# Fitting a nanobody to ribosomal protein L7AE

The site on LSU ribosomal protein L7AE from Eubacteriaceae mixes small nonpolar side chains and exposed loop backbone with charges of both signs. A nanobody must cover the nonpolar surface without leaving polar groups buried and unpartnered. Nothing here is measured in a lab: every structure and every effect is a computer prediction.

Target: MLDELKAGIVVVGTRQTVKTVKANEARLVYLAKDADGHITDEVESACKNNNVEIIYVDSMEDLGQACGIERKTAAAALLKE

Starting nanobody: EVQLVESGGGLVQTGDSLRLSCAASGSTFSLQDMAWFRQAPGKQRELVARVMETGTTFYADFAKVRFTISRDTAKQTVYLQMSSLRPEDTAVYYCAVTADVKGYWGQGTQVTVSS

The two are predicted to dock like this:
Amino acid sequence: MLDELKAGIVVVGTRQTVKTVKANEARLVYLAKDADGHITDEVESACKNNNVEIIYVDSMEDLGQACGIERKTAAAALLKE
Amino acid sequence: EVQLVESGGGLVQTGDSLRLSCAASGSTFSLQDMAWFRQAPGKQRELVARVMETGTTFYADFAKVRFTISRDTAKQTVYLQMSSLRPEDTAVYYCAVTADVKGYWGQGTQVTVSS
Repeated sequence: MLDELKAGIVVVGTRQTVKTVKANEARLVYLAKDADGHITDEVESACKNNNVEIIYVDSMEDLGQACGIERKTAAAALLKE
Repeated sequence: EVQLVESGGGLVQTGDSLRLSCAASGSTFSLQDMAWFRQAPGKQRELVARVMETGTTFYADFAKVRFTISRDTAKQTVYLQMSSLRPEDTAVYYCAVTADVKGYWGQGTQVTVSS
């Protein structure tokens, strides 16, 4: 599942992810299982309201590495092409 | 609407260096992240390197030693300096950028490394 993330254009971070989902520009959303509950609730609500699929990643470290970021990442969106 | 113009590809020999350039124009938003991807025949497209708006860089494992990504924010241009090229680096190289919530792809530039 992370292979698509590494092959496409990704926006990183909770704020950018939610913005992208609400703009209908997200193909998929990736959410770290160990993210703060407040963050996961916000992202999940935005995705549900906009019919965007969520792929859960074990940790913020794993998601950060997959996105090419040197820091923990709670959420990311794969952009529509 | 962002337009990307890639250049610098070509046919080179093993061990040669190449510098790819990608100039972005037409955006009313600041460009955020800029990246290079590549796709060899019959393979999945893969990230080569990314440079963030902050200047922070990330490299795929195969690129960490031999490739350098950089950007010129005044020109909205991203570069990929490739050195010690090998035949397995043969691929179409694509520039990609993010502006606001949208992503943009270049048309690609062919890099062919002969033995």

Numbering runs sequentially along each chain and follows no antibody scheme. Each trial mutates the running best, initially the starting nanobody.

## CDR2 and CDR3 across the site

Trial 1 makes R50E/T57V/A96R/T98L. Binder Arg50 hydrogen-bonds to the backbone of target Cys67, and binder Ala96 packs against target Ile9. Thr57 grazes the target's Glu70, and Thr98 its Ile9, Val11 and Leu79. This variant is predicted to be a much weaker binder than the running best, and no reliable pose emerges. Glutamate cannot donate arginine's hydrogen bond, and Arg96 may crowd Ile9, but the mutations cannot be judged separately.

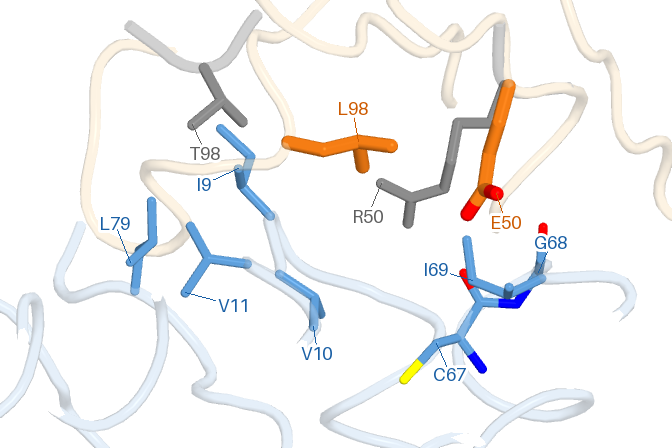
R50E and T98L are overlaid on the earlier pose near target Ile9 and Cys67, with old side chains gray, new ones orange and target residues blue. Here and below, any dashes link polar atoms that lie close in one sampled model; the text follows the consensus of the predictions, so the two can differ.

Trial 2 makes A96D/D100S/K102R in CDR3. Ala96 meets target Ile9, Asp100 forms a salt bridge with target Lys19, and Lys102 lies against target Glu25. Compared with the running best, these mutations produce far looser predicted binding. The placement becomes uncertain, perhaps because aspartate brings a charge against nonpolar Ile9.

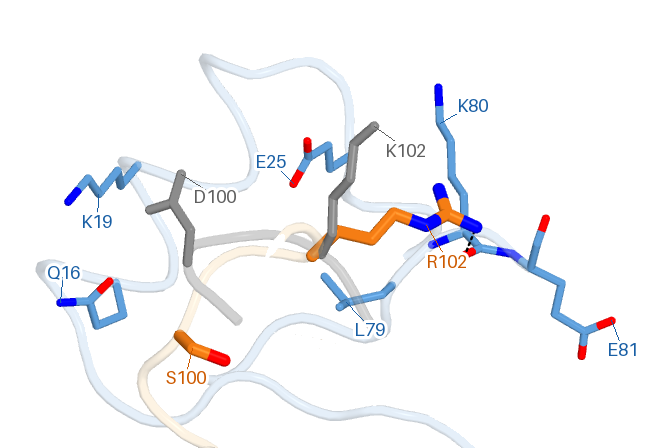
K102R and D100S appear with target Lys19 and Glu25.

Trial 3 makes K102Y alone, replacing the lysine beside target Glu25. The binder with K102Y underperforms the running best by a wide predicted margin and has no dependable pose. A flexible, positive side chain probably suits this acidic neighbor better than a neutral ring.

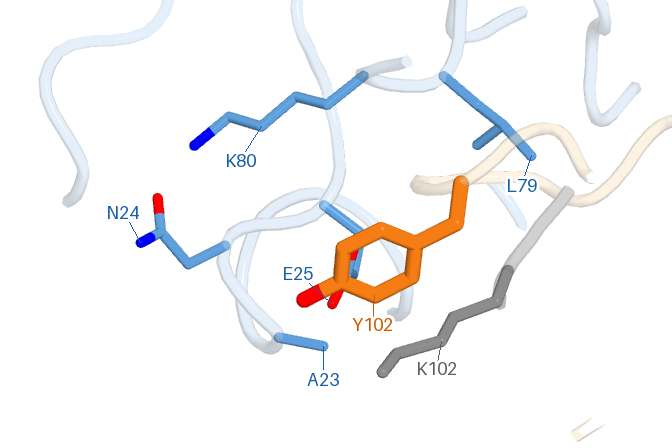
K102Y is overlaid on the earlier pose near target Ala23 and Glu25.

Trial 4 makes D100G/K102R/G103L. Asp100 and Lys102 contact target Lys19 and Glu25, respectively, while Gly103 skims target Ile9 and Leu79. Modelled in complex, the variant is seemingly a weaker binder. Gly100 has no steady contact, Arg102 forms a salt bridge with Glu25, and Leu103 packs against Ile9 and Leu79. Binder Phe37 gains target Ile9 and Thr98 settles against Leu79, but binder Trp105 loses target Gly8 and Ile9. The leucine may displace the tryptophan, so added contacts need not mean a better fit.

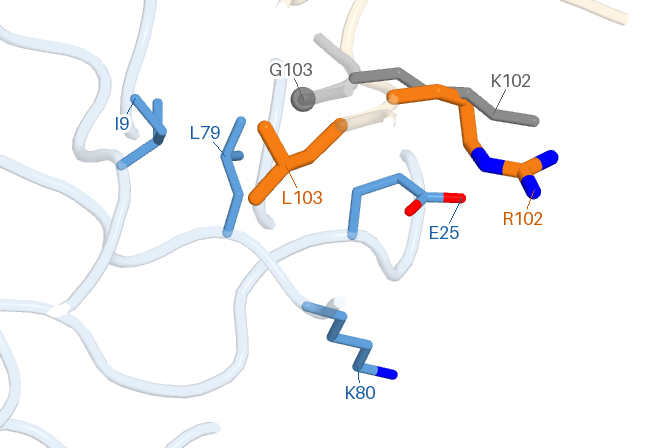
G103L and K102R appear with target Ile9, Glu25 and Leu79.

## The target's Gly68 loop and Ile9 patch

Trial 5 makes F58T in CDR2, where Phe58 rests on target Gly68. The predicted consequence is greatly weakened binding, with no trustworthy pose. Glycine leaves its backbone open to a flat ring, and threonine is probably too small to cover it.

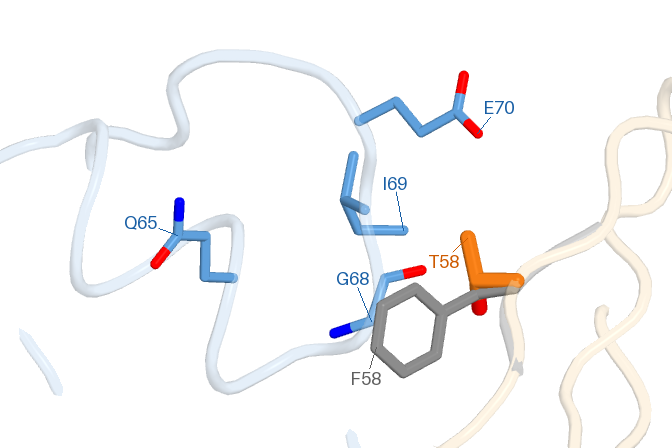
F58T is overlaid on the earlier pose beside target Gly68 and Ile69.

Trial 6 makes Q32N/F58T/A96E/G103Y. Gln32, in CDR1, brushes target Gln16. Phe58 covers target Gly68, while Ala96 and, lightly, Gly103 meet target Ile9. The change is predicted to hurt binding badly, leaving the docking unresolved. F58T does that alone, so little can be learned about the other mutations.

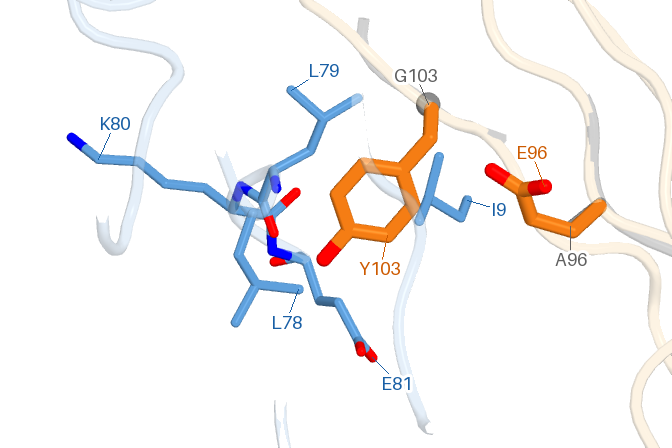
G103Y and A96E are overlaid on the earlier pose near target Ile9 and Leu79.

Trial 7 makes Y104N, at a CDR3 tyrosine that only grazes target Ile9. The variant is predicted to be a much weaker binder than the running best, with no settled pose. So slight a contact does not explain this; the ring may instead support the loop's shape.

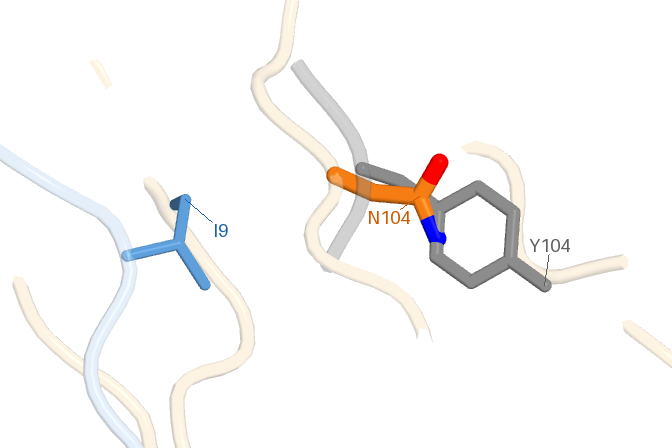
Y104N appears with target Ile9.

## CDR3 and the target's Lys19 helix

Trial 8 makes R50Q/T57K/V97W/V101Y. Arg50 bonds to target Cys67, Thr57 and Val97 skim target Glu70 and Ile9, respectively, and Val101 nestles against target Lys19, Thr20 and Glu25. The set produces far looser modelled binding than the running best. No convincing pose remains, possibly because large rings overfill spaces suited to valine.

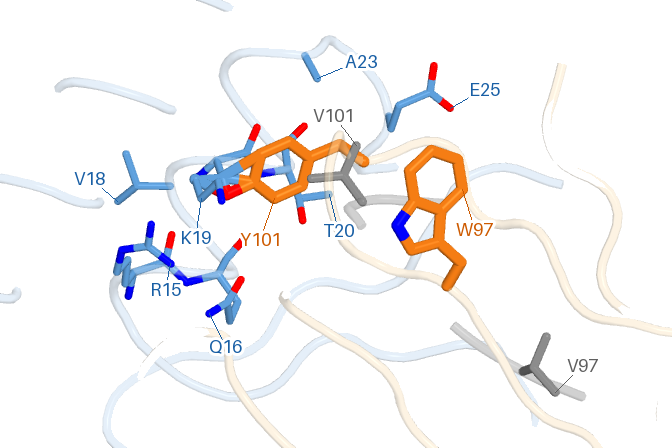
V101Y and V97W appear with target Lys19, Thr20 and Glu25.

Trial 9 makes R50N/T98V/D100E/Y104R. Arg50 and Asp100 make polar contacts with target Cys67 and Lys19, while Thr98 and Tyr104 lightly touch target Ile9. This binder is predicted to underperform the running best severely, and its placement is unclear. Losing either Arg50's reach or Tyr104's ring could account for that.

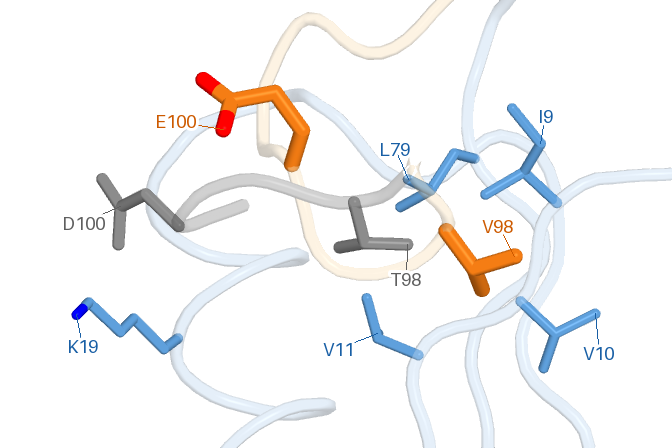
T98V and D100E are overlaid on the earlier pose near target Val11 and Lys19.

Trial 10 makes Q32Y/V101H/G103W. Val101 sits against the target's Lys19 helix, Gln32 brushes target Gln16, and Gly103 skims target Ile9 and Leu79. Modelled with the target, the variant is seemingly a far weaker binder and finds no reliable pose. Every replacement is bulkier, so crowding is plausible.

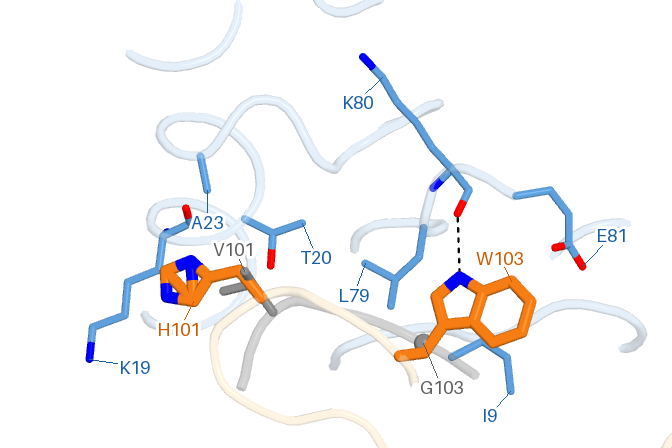
V101H and G103W appear with target Ile9, Lys19 and Leu79.

Trial 11 makes T28D/F58W/V101T. Thr28 has no steady contact, Phe58 covers target Gly68, and Val101 meets target Lys19, Thr20 and Glu25. The predicted consequence is strengthened binding, and this becomes the running best. Trp58 spreads across target Lys6, Gly68 and Ile69, and binder Leu47 now packs against Lys6. Thr101 keeps Lys19 and Thr20 and trades Glu25 for Ala23, while Asp28 makes no lasting contact. A broader ring and a polar residue of valine's size may both help, though neither is tested alone.

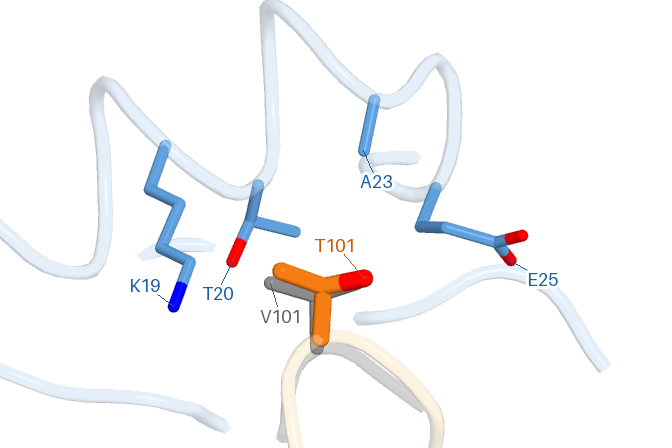
V101T appears with target Lys19, Thr20, Ala23 and Glu25.

Trial 12 makes V97A/D100A/G103L/Y104H. Asp100 pairs with target Lys19, and the others lightly touch target Ile9. The change is predicted to hurt binding greatly, with no dependable pose. G103L keeps a pose in trial 4, so suspicion falls more on the other mutations, especially the loss of Tyr104.

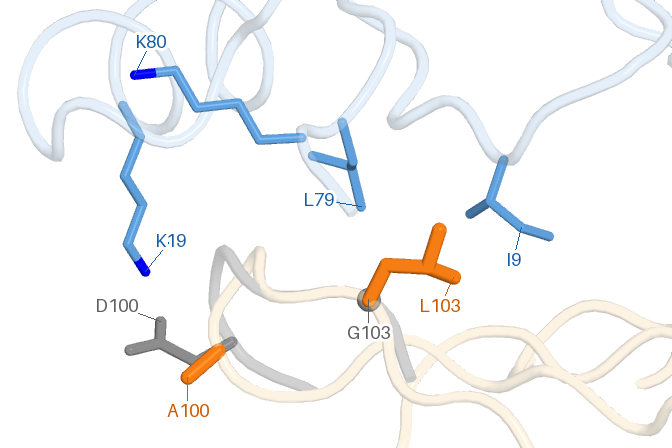
G103L and D100A appear with target Ile9, Lys19 and Leu79.

## CDR2 at the rim and CDR3 beside target Ile9

Trial 13 makes T54D, at a CDR2 threonine with no steady target contact. The variant is predicted to be a stronger binder than the running best and takes its place. Asp54 forms a salt bridge with target Arg71. This lone mutation earns the credit, probably by giving that positive charge a partner.

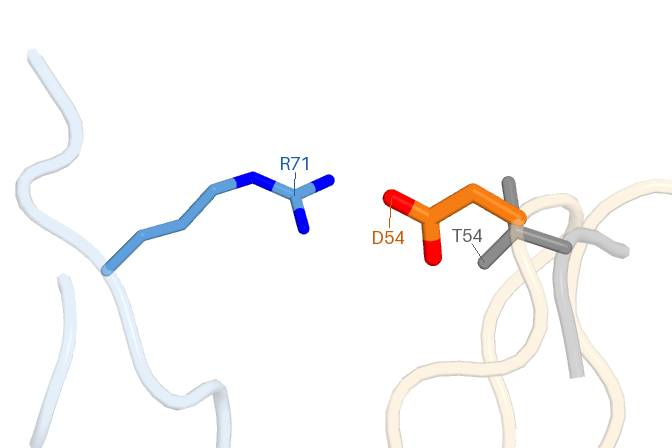
T54D appears with target Arg71.

Trial 14 makes R50I/A96S/T98V. Arg50 bonds to target Cys67, Ala96 packs against target Ile9, and Thr98 skims target Ile9 to Val11 and Leu79. Against the running best, these produce much looser predicted binding and an uncertain pose. Isoleucine's side chain cannot hydrogen-bond, and serine adds polarity beside Ile9; either may matter.

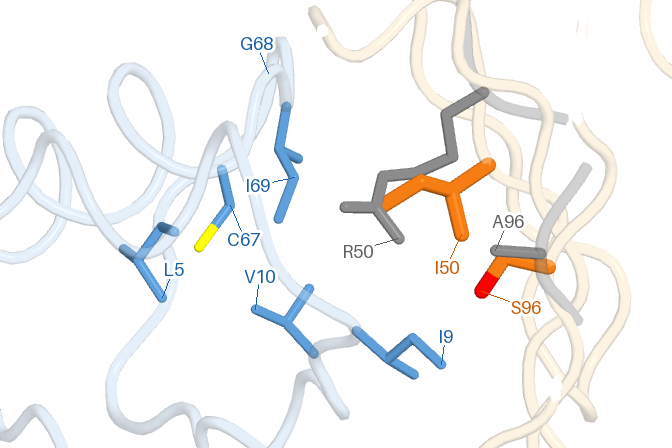
R50I and A96S appear with target Ile9 and Cys67.

Trial 15 makes F29S/M52E/T57I/D100G. Phe29 has no steady contact, Met52 packs against target Ile69, Thr57 grazes target Glu70, and Asp100 pairs with target Lys19. This binder is predicted to outbind the running best and replaces it. Glu52 forms a salt bridge with target Arg71, Gly100 only brushes target Gln16, and Ser29 and Ile57 make no steady contact. Binder Gln44 gains packing and a backbone hydrogen bond at target Asp3, and Thr101 reaches target Glu25. Binder Leu47 and Trp58 both lose target Lys6. The new salt bridge is a plausible but unisolated cause, and the Lys19 bridge appears dispensable here.

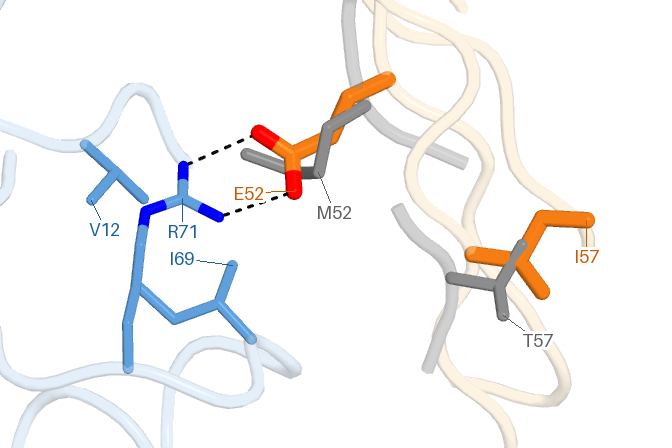
M52E and T57I appear with target Ile69 and Arg71.

Trial 16 makes V97P, at a valine that just reaches target Ile9. Modelled in complex, the variant is seemingly a much weaker binder, without a credible pose. The faint contact explains little; proline may distort the backbone at the base of CDR3.

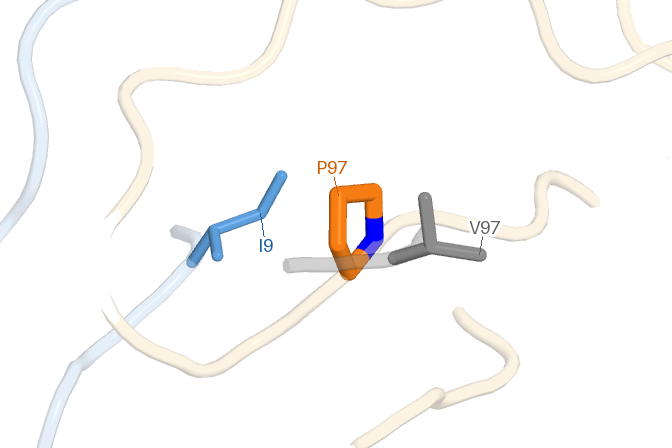
V97P is overlaid on the earlier pose beside target Ile9.

Trial 17 makes T98V/T101N/K102R/G103E. Thr98 and Gly103 skim target Ile9 and Leu79, Thr101 lies along the target's Lys19 helix, and Lys102 meets target Glu25. The predicted consequence is greatly weakened binding, with the placement unresolved. Glu103 may bring charge too close to nonpolar surface, or Asn101 may fit poorly.

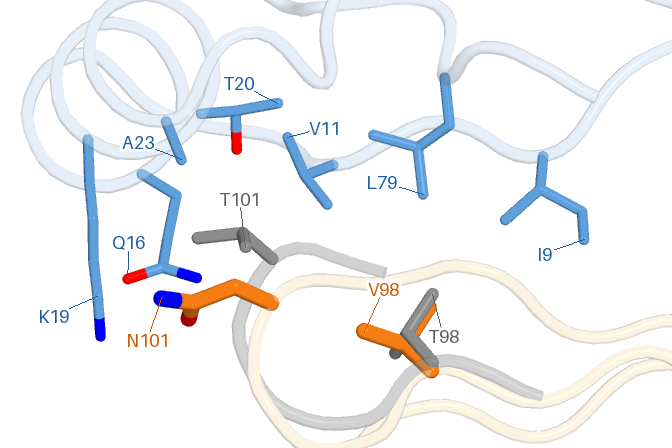
T101N and T98V are overlaid on the earlier pose near target Val11, Lys19 and Thr20.

## The whole interface

The overall best is the design from trial 15, carrying T28D/F29S/M52E/T54D/T57I/F58W/D100G/V101T. Its interface is confidently modelled, and it is predicted to bind far better than the starting nanobody.

Final nanobody: EVQLVESGGGLVQTGDSLRLSCAASGSDSSLQDMAWFRQAPGKQRELVARVEEDGTIWYADFAKVRFTISRDTAKQTVYLQMSSLRPEDTAVYYCAVTAGTKGYWGQGTQVTVSS

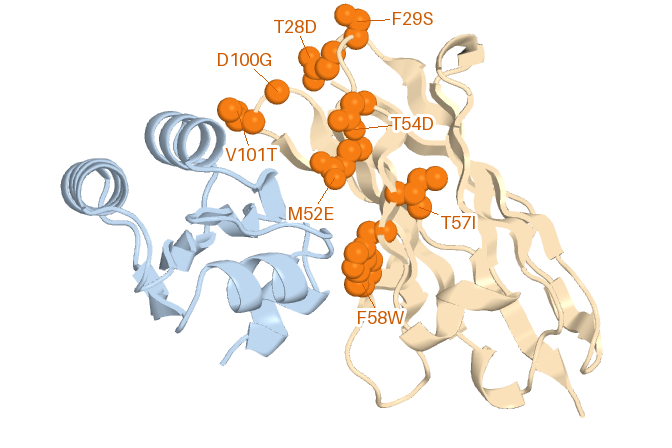
The final complex shows the target in pale blue, the binder in pale orange and the mutated side chains as orange spheres.

The predictions favor keeping the binder's framework contacts: Phe37 and Trp105 over target Ala7 to Ile9, Gln44 at target Asp3, and Arg45 bonded to target Ala7 and Glu81.

In CDR2, they favor a broad aromatic at 58 over target Gly68 and acidic residues at 52 and 54 near target Arg71, although only Glu52's bridge is among the final design's main contacts. Arg50, reaching the backbone of target Cys67, seems worth keeping, though it is never mutated alone.

In CDR3, they favor small, nonpolar Ala96 against target Ile9, a compact branched residue at 101 on the target's Lys19 helix, and a positive charge at 102 beside target Glu25. They argue against proline at 97, tyrosine at 102 and losing Tyr104's ring. On evidence from combined mutations only, charge at 96 and bulk at 101 or 103 are also best avoided.